# A nanobody interface with an Immunity protein 63 domain

The target is a bacterial Immunity protein 63 domain-containing protein, possibly a single domain of it.

Target sequence: MARKIDAPIEFLPAIGRSPYDAEPHVEIRNGELFYVVVERGKEIRRDKAVDLDDLLYLIFKTITFDMACRYLIRLGTDSTDQRSIIFSKQEELLGILNEEWKLLVQVEHAEV

Starting nanobody, numbered sequentially along its chain: EVQLVESGGGLVQAGGSLRLSCVASGIYYHFGLIAWYRQPPGNERDWVATIFGNLSGYADSVKGRFTVSRDNAKNTLYLQMNSLEPEDTATYYCWDILAGIWGQGTLVTVSS

Computed backbone of the complex, before any changes:
Amino acid sequence: MARKIDAPIEFLPAIGRSPYDAEPHVEIRNGELFYVVVERGKEIRRDKAVDLDDLLYLIFKTITFDMACRYLIRLGTDSTDQRSIIFSKQEELLGILNEEWKLLVQVEHAEV
Amino acid sequence: EVQLVESGGGLVQAGGSLRLSCVASGIYYHFGLIAWYRQPPGNERDWVATIFGNLSGYADSVKGRFTVSRDNAKNTLYLQMNSLEPEDTATYYCWDILAGIWGQGTLVTVSS
């Protein structure tokens, strides 16, 4: 999946650090799956995944967000609609991986 | 529950320097994708700089003079402004792009 969108390997959970110093990893507790983000030894986010597909969605949502933010900064645009650029790019990247994930994140973006 | 508070504004002579701070509060808030905007008197807000992790981007009008940085231990973003010009006079805001949260602003006045 990461190869389809040329995702940097350092964005994968439990492998490296994100560009903004977040440390994502996966936990299994009592048969339940969690996506956990730790920063400077402090847990800042914990999402329960209902199954493996949902866990992969949470993982790649974070990866594609990071990629979209990098895209925005490297684009160097003076656009006043920077959030729309990020959202559109993340949706595009998720859609390459899974069309249902694209639809899911589009709903989340519409709520912002 | 999340708030952004800017500080460090004031009156400065042309050619001078100021450093603005943006402090975030909240139990689970950590800086992700943050921008600095400015609103000159009687005008609309203009983009100044954006930071994501170790990456930053700048408006052409401030490149080489302004530097954005972050201190994760203090949950603080900085905008270092050098070689200030009267045209830099504005209220400066930090903005969490994804959450849509603006700070209250800090006034910078650059005199001739």
């Amino acid at each position: 999946m990461a190869r389809k969108i040329d995702a940097p390997i350092e964005f994968l959970p439990a492998i490296g650090r994100s560009p903004y110093d977040a440390e994502p990893h996966v936990e299994i507790r009592n048969g339940e799956l969690f996506y956990v983000v730790v920063e400077r030894g402090k847990e800042i986010r914990r999402d329960k995944a209902v199954d493996l597909d949902d866990l992969l969605y949470l993982i790649f949502k974070t990866i594609t967000f990071d990629m979209a933010c990098r895209y925005l900064i490297r684009l160097g645009t003076d656009s006043t609609d920077q959030r729309s650029i990020i959202f559109s790019k993340q949706e595009e990247l998720l859609g390459i991986l899974n069309e249902e994930w694209k639809l899911l994140v589009q709903v989340e973006h519409a709520e912002v | 529950e999340v708030q952004l508070v800017e500080s460090g504004g004031g009156l400065v002579q042309a050619g001078g320097s100021l450093r603005l701070s943006c402090v975030a509060s909240g139990i689970y808030y950590h800086f992700g994708l943050i921008a600095w905007y400015r609103q000159p008197p009687g005008n609309e807000r203009d983009w100044v700089a954006t930071i994501f992790g170790n990456l930053s981007g700048y408006a052409d009008s401030v490149k080489g003079r302004f530097t954005v940085s972050r201190d994760n231990a203090k949950n603080t973003l900085y905008l270092q402004m050098n070689s200030l010009e009267p045209e830099d006079t504005a209220t400066y805001y930090c903005w969490d792009i994804l959450a849509g949260i603006w700070g209250q602003g800090t006034l910078v006045t650059v005199s001739s």

Every structure here, like every rise, fall or lack of change in binding, is a computational estimate and has not been measured.

## CDR2 and CDR1

The first variant changes G to K at position 53, in the binder's CDR2, where glycine only grazes the target's P19 and Y20. With lysine swapped in, the nanobody is predicted to be a stronger binder and becomes the running best. K53 forms a salt bridge with target D66, which probably outweighs the like charge of target R70 nearby. Binder T50 and F52 also gain packing on target I73.

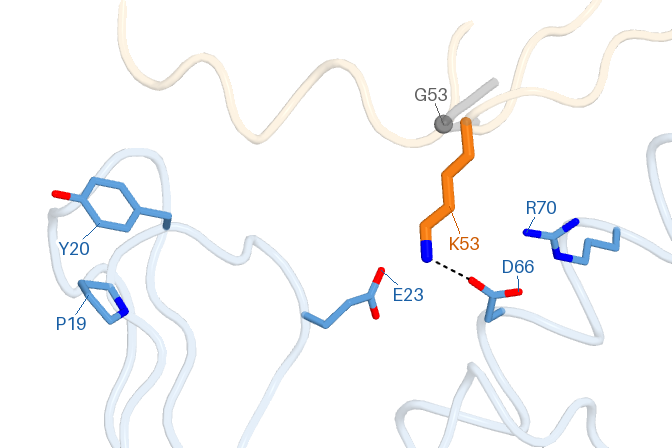
G to K at position 53 beside target P19, Y20, D66 and R70, with the old side chain gray, the new one orange and target residues blue. Dashes in these pictures mark polar contacts in a single prediction; only those that persist from model to model count as bonds in the text.

Next comes F to Y at position 52, whose ring lies against the target's helical D66, C69, R70 and I73. Computed against the running best, the outcome is flat, and F52 stays. Tyrosine hydrogen-bonds to D66 but loses I73, perhaps an even trade, while binder W47 and T50 pick up target Q82.

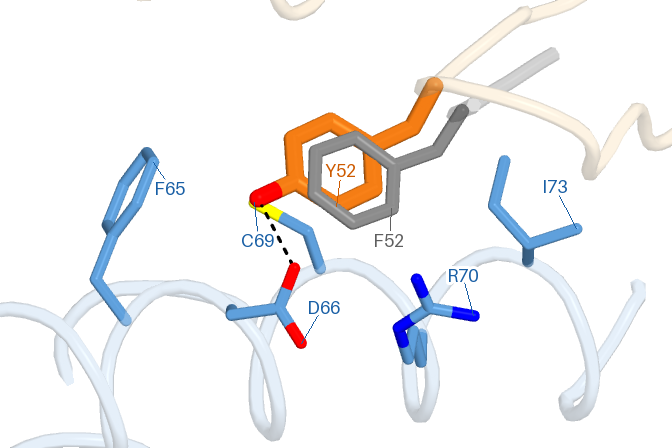
F to Y at position 52, with target D66, C69, R70 and I73.

In CDR1, Y to S at position 29 replaces a residue with no stable target contact. In the model, this variant seems to bind about as strongly as the running best and is set aside. Serine makes no lasting contact either, and binder T50 slips off target I73 without evident cost.

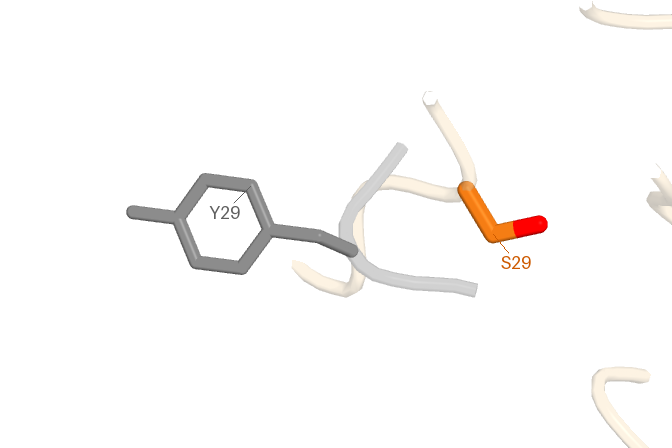
Y to S at position 29, with the old binder overlaid on the new pose and no target residue near enough to draw.

S to F at position 56 alters a CDR2 residue that only brushes target I73. The edit is expected to leave binding as is, and is dropped. The ring gets no better hold on I73, and a hydrogen bond appearing between binder N75 and target R40 brings no evident benefit.

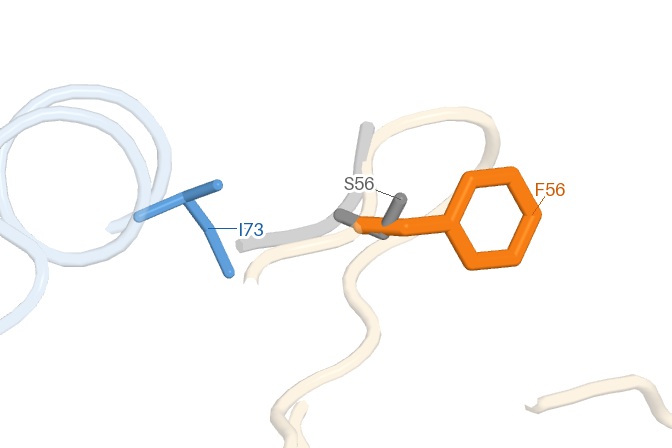
S to F at position 56, with target I73.

Y to E at position 28 puts a charge in place of a CDR1 ring that has no steady partner. The predicted verdict is neutral, so Y28 remains. Glutamate likewise finds no lasting partner, which probably explains the result.

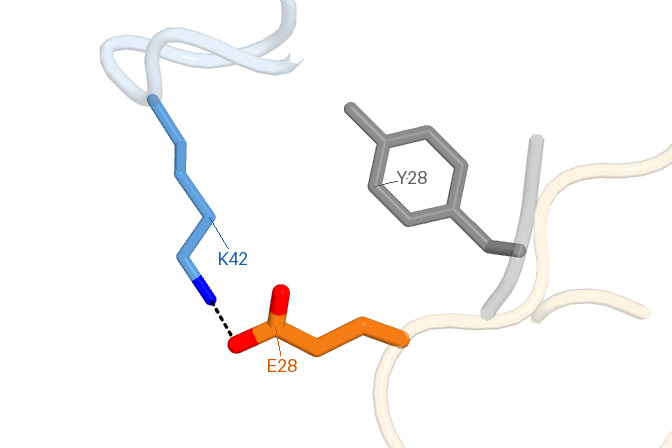
Y to E at position 28 near target K42, with the old binder overlaid on the new pose.

The next variant combines T to S at position 50, I to G at 51, F to Y at 52 and L to M at 98. T50 packs on target I73, I51 skims it, and F52 covers the D66 helix. In CDR3, L98 touches target F65 and makes a backbone hydrogen bond to target R83. Swap in all four and the modelled binder ends up binding just like the running best, so none is kept. Y52 bonds to D66 and M98 adds packing on target R83, I86 and F87, but S50 loosens from I73. Gains and losses may cancel.

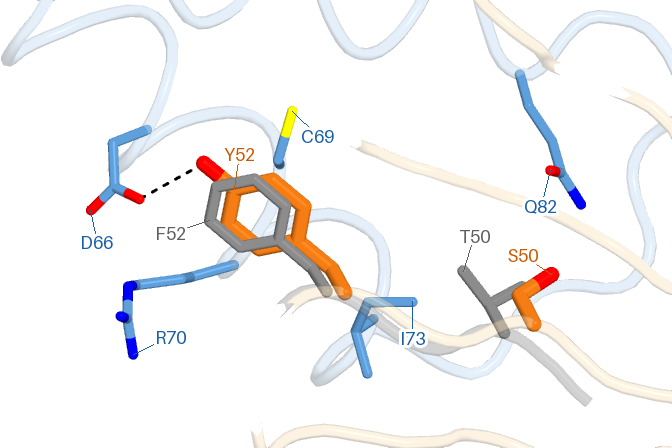
F to Y at position 52 and T to S at 50, with target D66, C69, R70, I73 and Q82.

Another set is Y to I at position 29, F to H at 52, L to W at 55 and L to Q at 98. Y29, F52 and L98 start as above, and L55 rests on target R70 and I73. The computed outcome against the running best is flat, and the set is discarded. H52 bonds to target D66 but leaves R70 and I73, W55 additionally reaches target F11, and Q98 keeps F65 but loses the backbone bond. Again, the changes may offset one another.

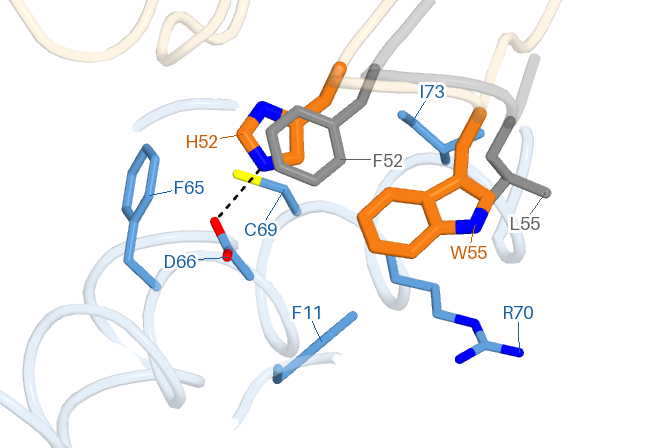
F to H at position 52 and L to W at 55, with target F11, F65, D66, C69, R70 and I73.

## CDR3 and CDR2 along the target's helices

G to Q at position 100 adds a side chain where CDR3 only just meets target R83. This variant seems, by prediction, to bind more strongly and becomes the running best. Q100 packs on R83, and its long, uncharged polar side chain plausibly suits the arginine by adding contact without repulsion.

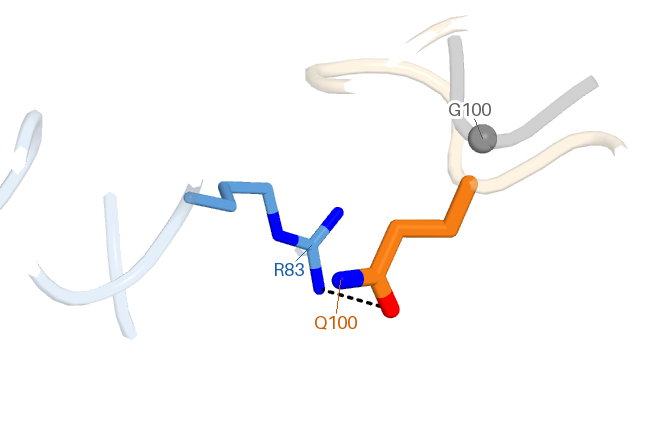
G to Q at position 100, with target R83.

F to Y at position 52 is now paired with G to S at 57. F52 spans target D66 to I73, while G57 hardly reaches I73. The pair is expected to improve binding, and both edits are carried forward. Y52 bonds to D66 while retaining I73, and S57 packs on I73, although binder L33 loses target C69. Tyrosine alone was neutral on an earlier background, which suggests a role for serine without isolating it.

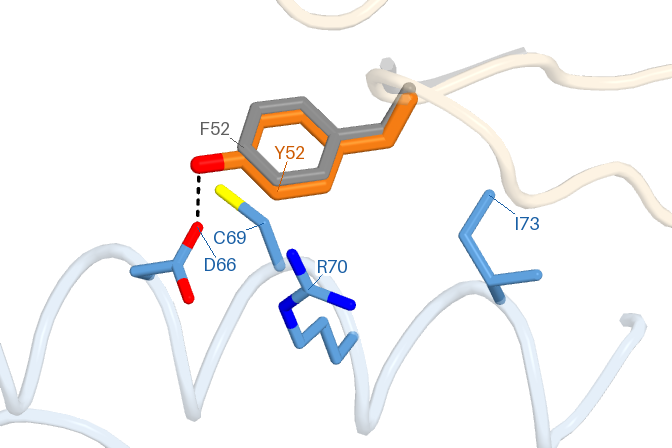
F to Y at position 52, with target D66, C69, R70 and I73.

S to W at position 57 enlarges that serine lying against target I73. The predicted verdict is a large loss, and S57 stays. Tryptophan touches target I73 and G76, but binder W47 loses target T77. The bulky ring may prevent the neighbouring framework from settling against this target loop.

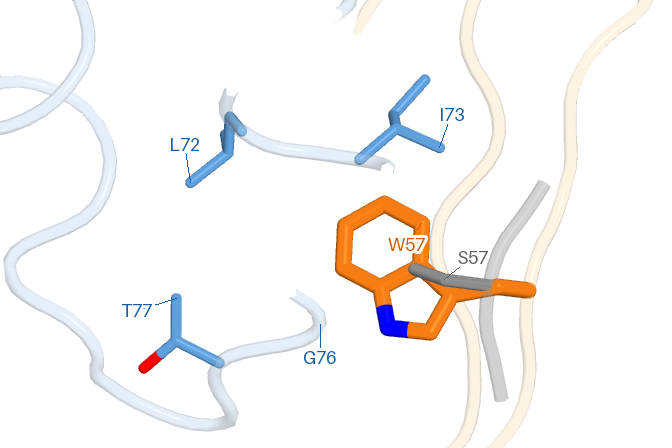
S to W at position 57, with target L72, I73, G76 and T77.

The following variant carries Y to H at position 52, K to L at 53, S to D at 56 and W to R at 95. Y52 and K53 both engage target D66, S56 grazes target I73, and W95 has no stable contact. With these swapped in, the binder is predicted to be far weaker, and the running best stands. H52 keeps the hydrogen bond but packs less widely, L53 cannot form the salt bridge, and D56 and R95 make only marginal contact. The lost bridge is a plausible cause, though the edits cannot be separated.

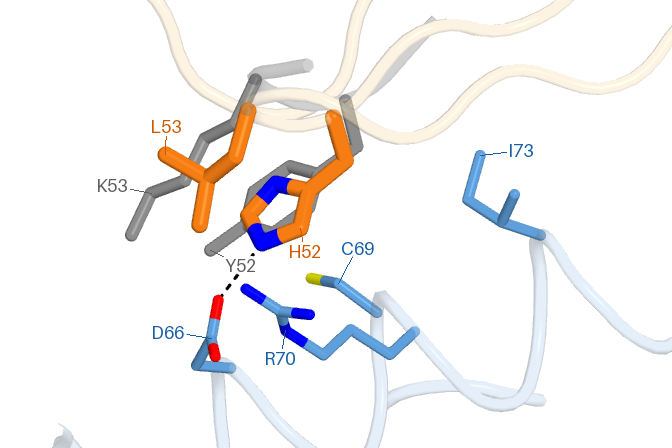
Y to H at position 52 and K to L at 53, with target D66, C69, R70 and I73.

L to Y at position 98 changes the residue that touches target F65 and bonds through its backbone to R83. Computed against the running best, the outcome is flat, so leucine remains. Tyrosine preserves both contacts and adds target F87, suggesting that this hydrophobic patch accepts a ring without rewarding it.

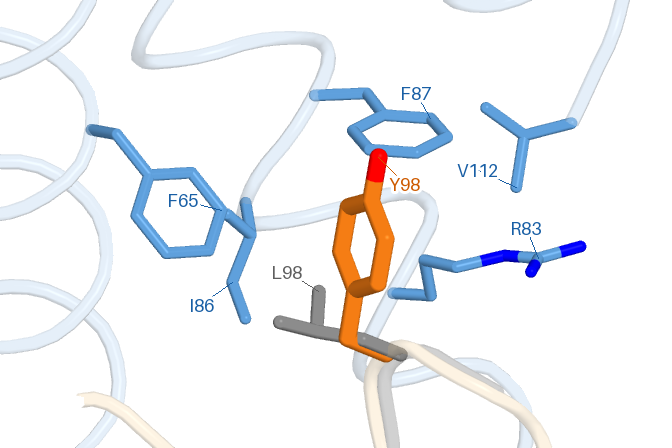
L to Y at position 98, with target F65, R83, I86 and F87.

## The CDR1 and CDR3 contacts and their neighbours

L to N at position 33 is combined with I to R at 97. L33 packs on target L72 and I86, and I97 on target Q82 and R83. In the model, the variant seems to bind far less strongly and is not kept. No reliable bound arrangement emerges, so new contacts cannot be assigned. A polar amide among hydrophobic residues, or a positive charge beside R83, could be responsible.

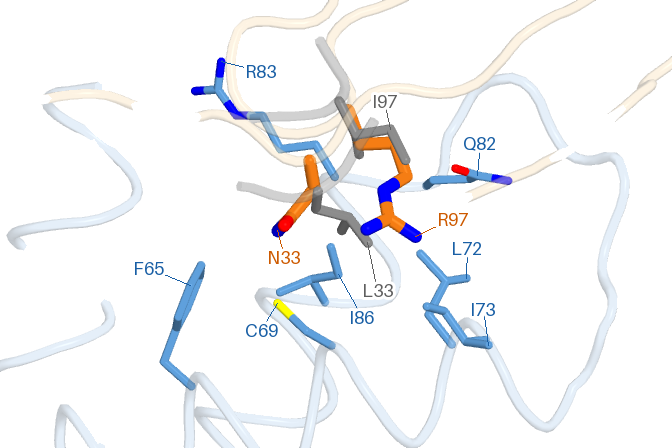
I to R at position 97 and L to N at 33, with target L72, Q82, R83 and I86.

Four edits largely preserve side-chain character: F to I at position 31, L to V at 33, K to R at 53 and L to M at 98. F31 has no steady partner, while L33 meets target L72 and I86, K53 target D66, and L98 target F65 and R83. The set is expected to improve binding and becomes the running best. I31 brushes F65, V33 moves to target C69, R53 keeps the salt bridge, and M98 spreads over target F65, R83, I86 and F87. Binder H30 also gains packing on target E39. A closer hydrophobic fit is plausible, but no single edit can be credited, and M98 appeared earlier in a neutral set.

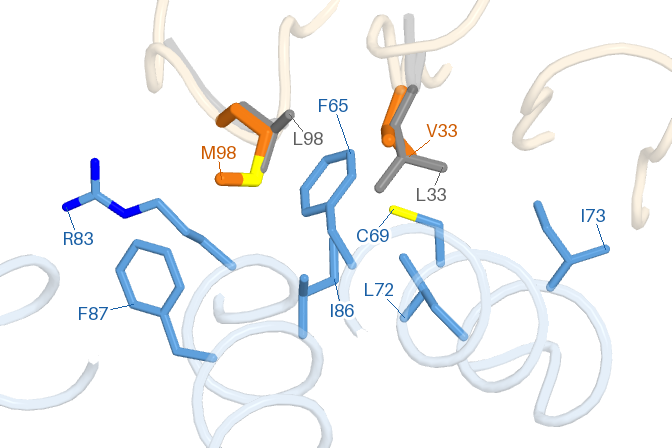
L to M at position 98 and L to V at 33, with target F65, C69, L72, R83, I86 and F87.

The next variant changes Y to K at position 29, S to Y at 57, I to E at 97 and M to L at 98. Y29 skims target E39, S57 packs on target I73, I97 on target Q82 and R83, and M98 on the patch around F65. The predicted verdict is a large loss, and all four are dropped. The binder shifts: Y57 trades I73 for target G76, L98 covers less, and binder H30, Y37 and W47 each lose a contact. E97 gains hydrogen bonds to the backbone of Q82 and R83, apparently too little to compensate. Bulk at position 57 is again a suspect.

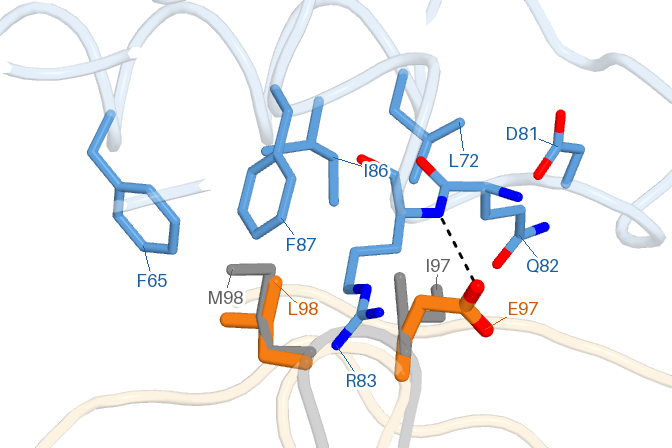
M to L at position 98 and I to E at 97, with target F65, Q82, R83, I86 and F87.

Y to T at position 29 removes the ring that lightly touches target E39. With threonine swapped in, the nanobody is predicted to bind just like the running best, and Y29 stays. T29 has no stable contact, consistent with a peripheral position.

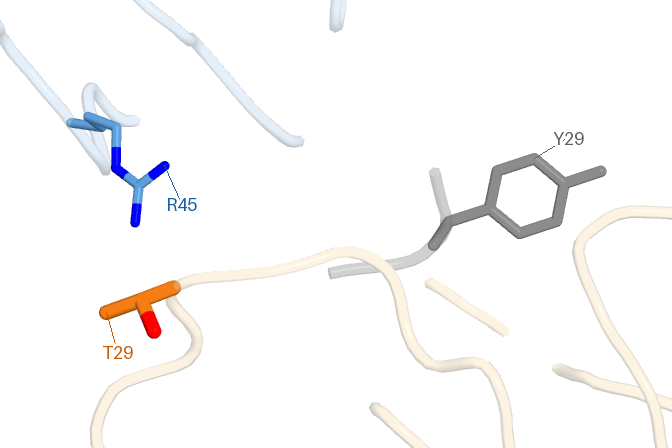
Y to T at position 29 near target R45, with the old binder overlaid on the new pose.

L to I at position 55 reshapes the side chain lying on target R70 and I73. The computed outcome against the running best is flat, and leucine is retained. Isoleucine packs on the same pair, so either isomer appears adequate.

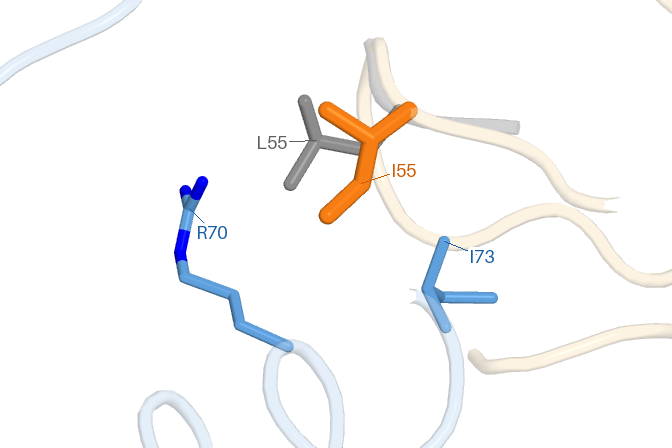
L to I at position 55, with target R70 and I73.

## What the target wants from a binder

The best design overall differs from the start by I31, V33, Y52, R53, S57, M98 and Q100. It is predicted to bind far more strongly, and its modelled interface is confident.

Final sequence: EVQLVESGGGLVQAGGSLRLSCVASGIYYHIGVIAWYRQPPGNERDWVATIYRNLSSYADSVKGRFTVSRDNAKNTLYLQMNSLEPEDTATYYCWDIMAQIWGQGTLVTVSS

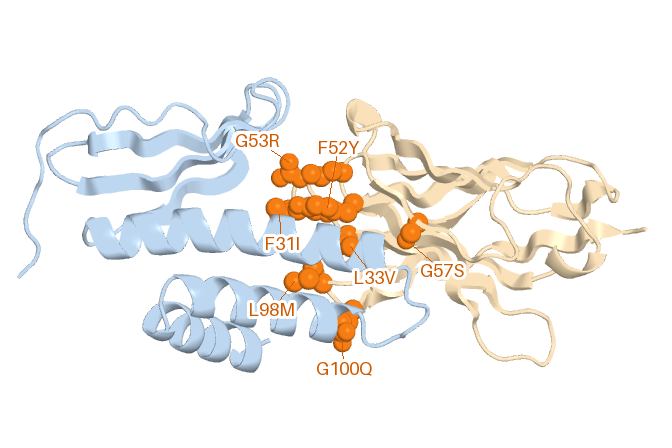
The final complex, with the target pale blue, the binder pale orange and the side chains that differ from the start as orange spheres.

Along the target helix bearing D66, C69, R70 and I73, the predictions favor a positive residue at binder position 53 to pair with D66, an aromatic ring at 52, a hydrophobic residue at 55 and a small one at 57. Around target F65, R83, I86 and F87, they favor a hydrophobic residue at binder position 98, with glutamine at 100 against R83. Aliphatic side chains at 33 and 97 also persist in every improved design. The binder's framework completes the interface, with Y37 bonding to target S79 and Q82 and W47 lying on target G76, T77 and D78.

Binder positions 28, 29 and 56 appear tolerant but offered no predicted gain alone. The clearest thing to avoid is a bulky ring at 57. The predictions also caution against removing the charge at 53, making 33 polar or placing a charge at 97, although each of these was tried only alongside other edits.